Side-chain preferences of a minibinder against an AraC family regulator

The target was an AraC family transcriptional regulator from Rhizobiaceae, possibly a single domain of it. The site was a mostly helical surface, with a hydrophobic patch bordered by arginines and histidines.

Target sequence: MDFIETNLASPLHLADIARAAGLSPMHFAAGFRSATGLSPHAYVRDRRIERAKTKLMSDEMRIDEIAIDVGFRSQTHFITVFRRQTGQPPARWRRCSA

Starting 79-residue minibinder: MEELRRRMRELDYRWMYYFMRDDEAKRERDRIARSPRANTPEGRRRMAELERLRIYYLKRQAEIAEEDDRVAEEIRRLQ

Co-folded model of the target and the binder:
Amino acid sequence: MDFIETNLASPLHLADIARAAGLSPMHFAAGFRSATGLSPHAYVRDRRIERAKTKLMSDEMRIDEIAIDVGFRSQTHFITVFRRQTGQPPARWRRCSA
Amino acid sequence: MEELRRRMRELDYRWMYYFMRDDEAKRERDRIARSPRANTPEGRRRMAELERLRIYYLKRQAEIAEEDDRVAEEIRRLQ
Repeated sequence: MDFIETNLASPLHLADIARAAGLSPMHFAAGFRSATGLSPHAYVRDRRIERAKTKLMSDEMRIDEIAIDVGFRSQTHFITVFRRQTGQPPARWRRCSA
Repeated sequence: MEELRRRMRELDYRWMYYFMRDDEAKRERDRIARSPRANTPEGRRRMAELERLRIYYLKRQAEIAEEDDRVAEEIRRLQ
């Protein structure tokens, strides 16, 4: 538990954390939810959205490019998840946060 | 309620399994891409194979995540 909590503040990828903990996928998933209150998939989804916000503010990348870069399989899926998490689609969010 | 919580734990496990399998495939594909093998027909075929595996694993992750969200919503409704 301590290892998970300590490493959550780190930029380490979730797979790296799981490997370093030395736990089976089942034990890691259970411990992760206990320590964080989130399923592993929800944590990864949240982190991808935060990274997307940073890239949206830069104004250098198209929305479809950001979707792929942060790890969504399609622009459509990215837009759906982003709207659910932030209340607006990525393009609108970009304009309003400028 | 016990059934829903058991289901959620099962979905967490299944998601994590496919997540780790995808990460393994990604690391192997990246390793080949950084090597001289990347410029050989056999290296390119292996990378394409690994990318197909990743597509499968990511699809499974997305399906499991959708079901997990449904179960989480039902638990909230019953509380």

The binder's first helix lay across target Ala15, Pro25, Phe28 and Pro40, while its second ran past target His41 and Arg73. All structures and outcomes here were computed from models of the interface, not measured. Each variant carried binder mutations and was compared with the reference, the best design up to that point.

With tyrosine in place of Met8, isoleucine in place of Met20 and aspartate in place of Arg27, all in the first helix, the predicted hold on the target loosened. Tyr8 added a hydrogen bond to target Arg33, but Ile20 gave up methionine's packing against target Ala15, Ala18 and Arg19, and the salt bridge to target Asp16 disappeared. The lost packing was a plausible cause, though no mutation could be blamed individually.

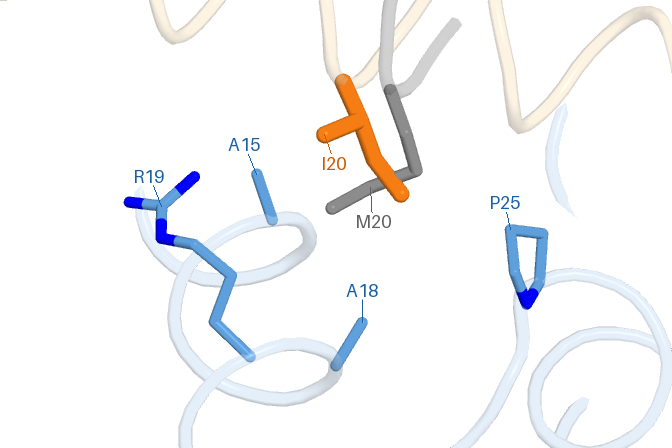
Isoleucine (orange) in place of binder Met20 (gray), with target Ala15, Ala18, Arg19 and Pro25 in blue. Throughout, dashed lines are the polar contacts of just the one model drawn; only those that persist from model to model count as bonds in the text.

Glutamate in place of Arg27 had essentially no effect on predicted binding. Arginine had paired with target Asp16 while sitting near the like-charged target Arg19, and glutamate instead put a negative charge near Asp16. Arginine's attraction and repulsion may have roughly cancelled, leaving little to lose.

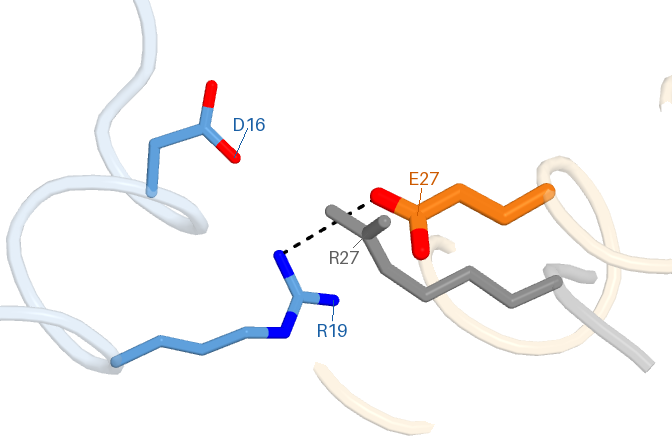
Glutamate in place of binder Arg27, with target Asp16 and Arg19.

In the variant with aspartate in place of Glu24, serine in place of Ile55 and glycine in place of Ala65, modelled recognition of the target improved. Asp24, in the first helix, turned a glancing contact with target Arg19 into a salt bridge. In the second helix, Ser55 made no lasting contact, Gly65 and Asp68 eased off target His41, and binder Glu66 paired with target Arg84. The new charge pairs may have explained the gain, but the mutations were not separated. All three entered the reference.

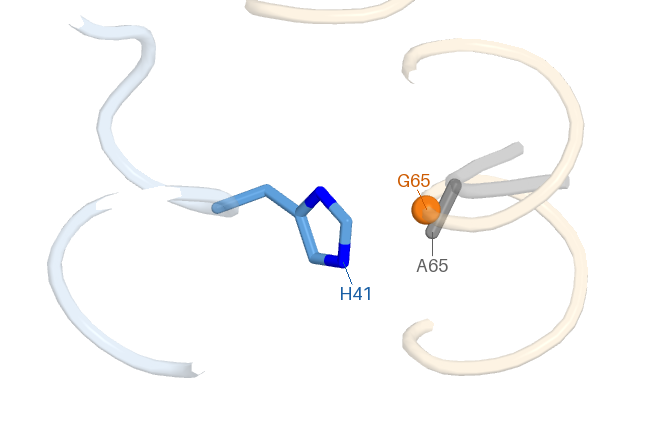
Glycine in place of binder Ala65, with target His41.

With phenylalanine in place of Tyr17, the computed hold was about the same. Both rings only grazed target Pro25 from the first helix, so the hydroxyl seemed dispensable.

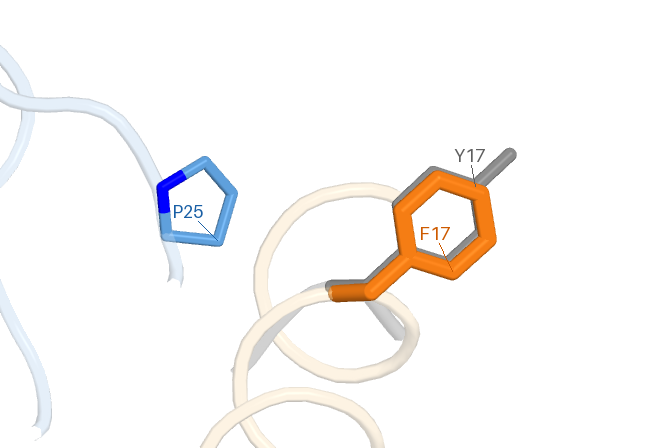
Phenylalanine in place of binder Tyr17, with target Pro25.

Asparagine in place of Arg27 made little difference to predicted binding. The neutral amide removed both the salt bridge to target Asp16 and the like charge near target Arg19, again suggesting an even trade.

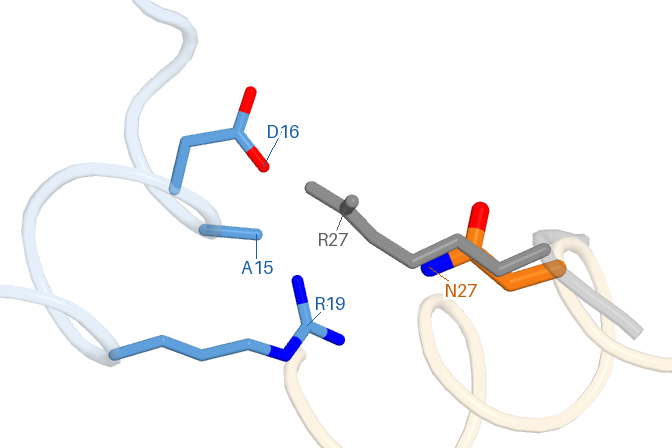
Asparagine in place of binder Arg27, with target Ala15, Asp16 and Arg19.

With glutamine in place of Met8, predicted recognition was better than in the reference. Methionine had rested against target Arg33, which glutamine only brushed. Elsewhere, binder Asp12 gained packing on target Pro40, binder Asp68 a hydrogen bond to target His41, and binder Asp69 a salt bridge to target Arg84. The benefit may therefore have been indirect, and Gln8 was carried forward.

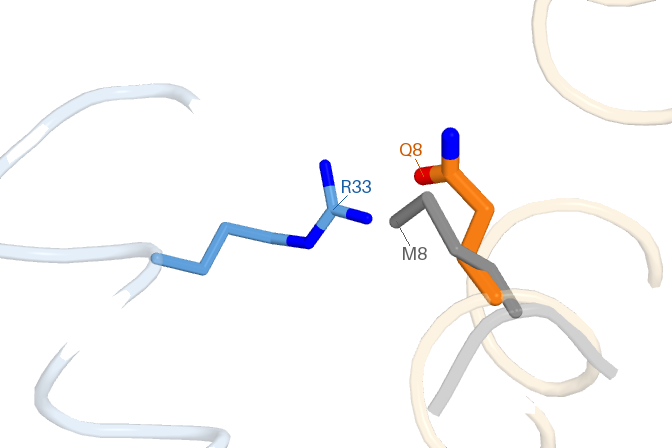
Glutamine in place of binder Met8, with target Arg33.

With aspartate in place of Phe19, in the first helix, the modelled hold tightened. The ring had lain against target Leu14 and Ala15, whereas aspartate hydrogen-bonded to the Ala15 backbone, and binder Trp15 and Met16 took up the packing on Leu14. A short carboxylate is a good partner for a backbone amide, and it may also have made room for its neighbours. Asp19 was kept.

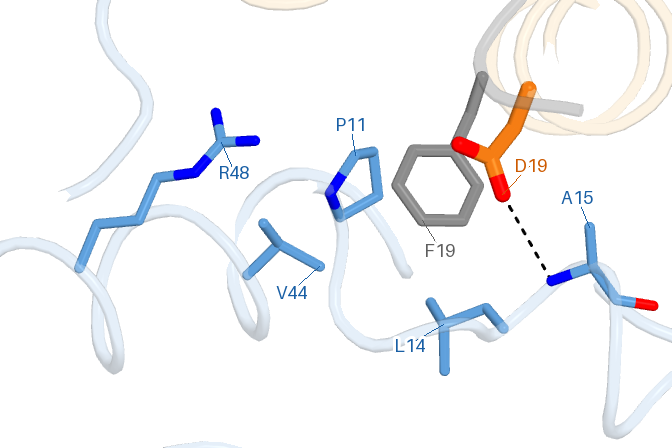
Aspartate in place of binder Phe19, with target residues including Leu14, Ala15 and Val44.

Glutamate in place of Leu58, in the second helix, left predicted binding much as it was. Leucine had no persistent contact in this reference, and glutamate only skimmed target Arg73, forming no salt bridge despite the opposite charges.

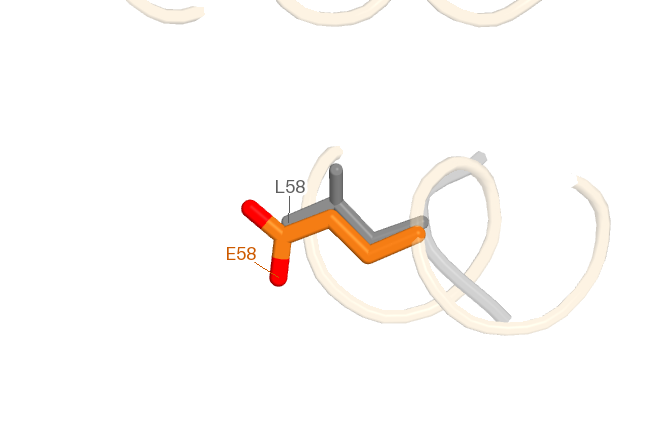
Glutamate in place of binder Leu58, with no target residue near enough to draw.

In the variant with tyrosine in place of Met16, computed recognition was far poorer. Methionine had reached from the first helix into the patch formed by target Leu14, Pro25, Phe28, Ala29 and Pro40. Tyrosine lost both prolines, and binder Tyr13 and Met20 also lost some packing. A rigid ring with a polar tip probably fitted this greasy surface badly.

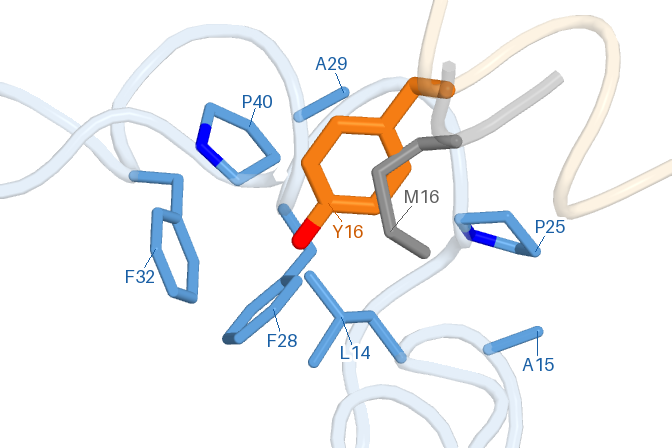
Tyrosine in place of binder Met16, with target residues including Leu14, Pro25, Phe28 and Pro40.

With tyrosine in place of Leu58, the predicted hold tightened. Where leucine had been idle, tyrosine lay against the target loop at Phe72 and Arg73 and hydrogen-bonded to the Arg73 backbone and to target His77. Binder Ser55 also gained a hydrogen bond to Arg73. A ring bearing a hydroxyl apparently offered reach and packing that neither leucine nor glutamate had, and this variant became the reference.

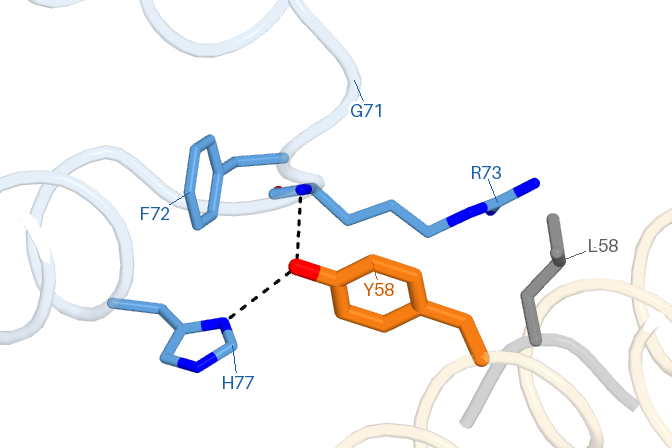
Tyrosine in place of binder Leu58, with target Gly71, Phe72, Arg73 and His77.

Isoleucine in place of Asp12, glutamate in place of Asp19 and asparagine in place of Asp23 together weakened predicted binding greatly. Along the first helix, Ile12 lost the salt bridge to target Arg33, and Asn23 traded the one to target Arg19 for hydrogen bonds to target His13 and Asp16. Glu19 moved its backbone hydrogen bond from target Ala15 to Leu14. The lost charge pairs were the likeliest cost.

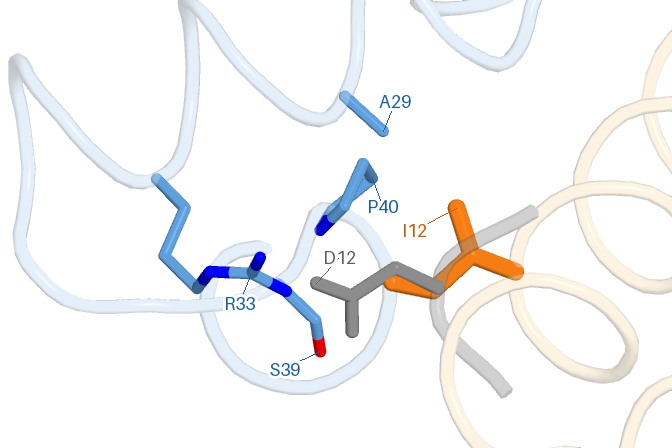
Isoleucine in place of binder Asp12, with target Ala29, Arg33, Ser39 and Pro40.

When asparagine in place of Arg27 was tried on the newer reference, modelled recognition was about equal. As before, attraction to target Asp16 and repulsion from target Arg19 went together.

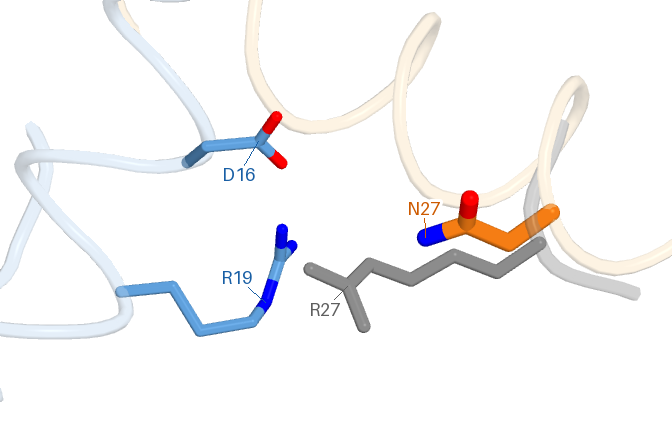
Asparagine in place of binder Arg27, with target Asp16 and Arg19.

With methionine back in place of Gln8, the computed hold loosened. Both side chains leaned on target Arg33 here, so the contacts did not explain the difference, although it agreed with the earlier preference for glutamine.

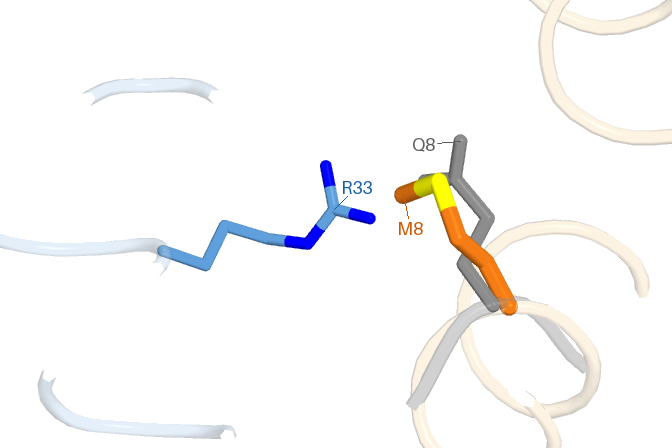
Methionine in place of binder Gln8, with target Arg33.

Isoleucine in place of Asp12, on its own, sharply weakened predicted binding. It kept the packing on target Ser39 and Pro40 and added target Ala29, but target Arg33 lost its salt bridges to both binder Asp12 and Asp68. Extra hydrophobic contact seemed a poor substitute for pairing that charge, and this mutation could have accounted for much of the earlier triple variant's decline.

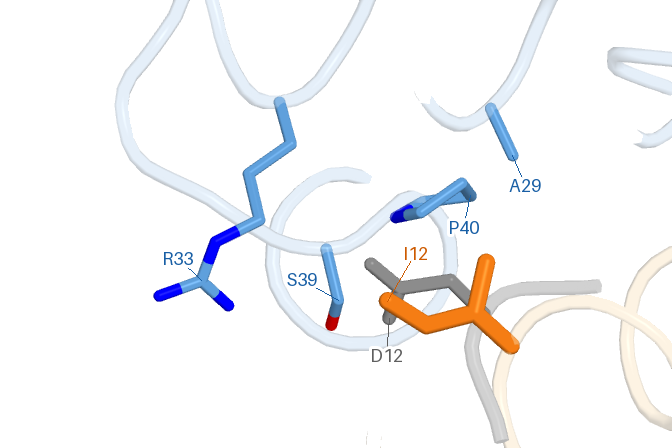
Isoleucine in place of binder Asp12, with target Ala29, Arg33, Ser39 and Pro40.

In the variant with isoleucine in place of Met16, leucine in place of Met20 and glutamine in place of Gly65, predicted recognition was far poorer. Ile16 no longer reached target Leu14 or Ala29, and Leu20 lost target Ala18. Gln65 rested against target His41, replacing glycine's backbone hydrogen bond to it. Branched side chains may have followed the patch less well than methionine, but each mutation's share was unresolved.

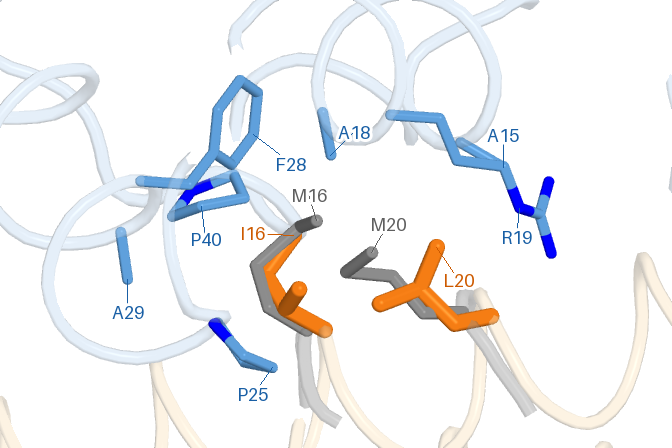
Isoleucine and leucine in place of binder Met16 and Met20, with target residues including Ala18, Pro25, Phe28 and Ala29.

With lysine in place of Arg54, in the second helix, the modelled hold was practically unchanged. Arginine had sat near the like-charged target Arg73, and lysine kept the positive charge while making only marginal contact.

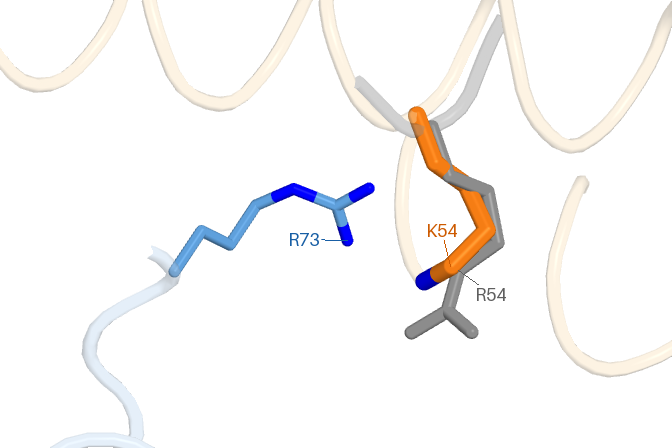
Lysine in place of binder Arg54, with target Arg73.

Phenylalanine in place of Met16 had no clear effect on predicted binding. It kept target Leu14, Pro25 and Phe28, and exchanged target Ala29 and Pro40 for Ala15 and Ala18. Since a ring was tolerated, tyrosine's trouble here probably came from its hydroxyl. Met16 stayed.

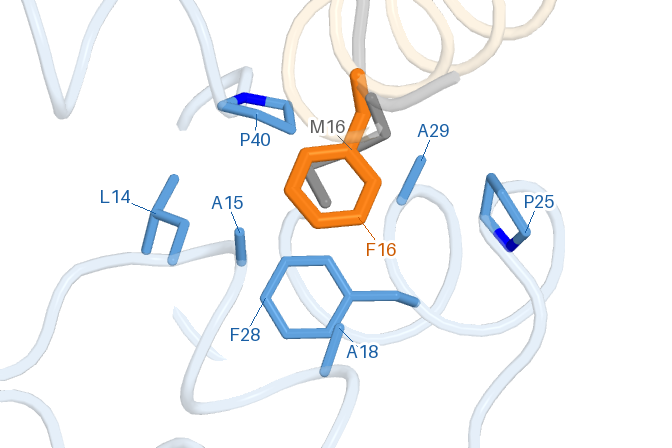
Phenylalanine in place of binder Met16, with target residues including Leu14, Ala15, Ala18, Pro25 and Phe28.

The best design overall carried Gln8, Asp19, Asp24, Ser55, Tyr58 and Gly65. It was predicted to bind far better than the start, with a confidently modelled interface.

Its sequence: MEELRRRQRELDYRWMYYDMRDDDAKRERDRIARSPRANTPEGRRRMAELERLRSYYYKRQAEIGEEDDRVAEEIRRLQ

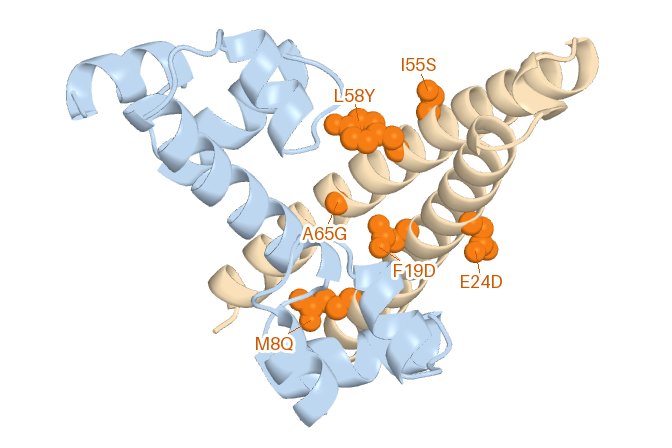
The whole final complex, with the target pale blue, the binder pale orange and side chains that differ from the start as orange spheres.

Overall, the predictions favored a hydrophobic centre with acidic and polar edges. In the binder's first helix, that meant methionine or phenylalanine at position 16, flanked by Tyr13, Trp15 and Met20. Around these, they favored Asp12 and Gln8 at target Arg33 and Asp19 at the target Ala15 backbone, with Asp23 and Asp24 facing target Arg19, although those two were never varied alone. In the second helix, they favored Tyr58 against the target's Phe72 and Arg73 loop, while binder Glu66, Asp68 and Asp69 met target arginines. Binder positions 17, 27 and 54 tolerated the single mutations tried. The changes to avoid were a hydrophobic replacement for Asp12, tyrosine at 16, methionine at 8 and, less certainly, branched side chains at 16 and 20.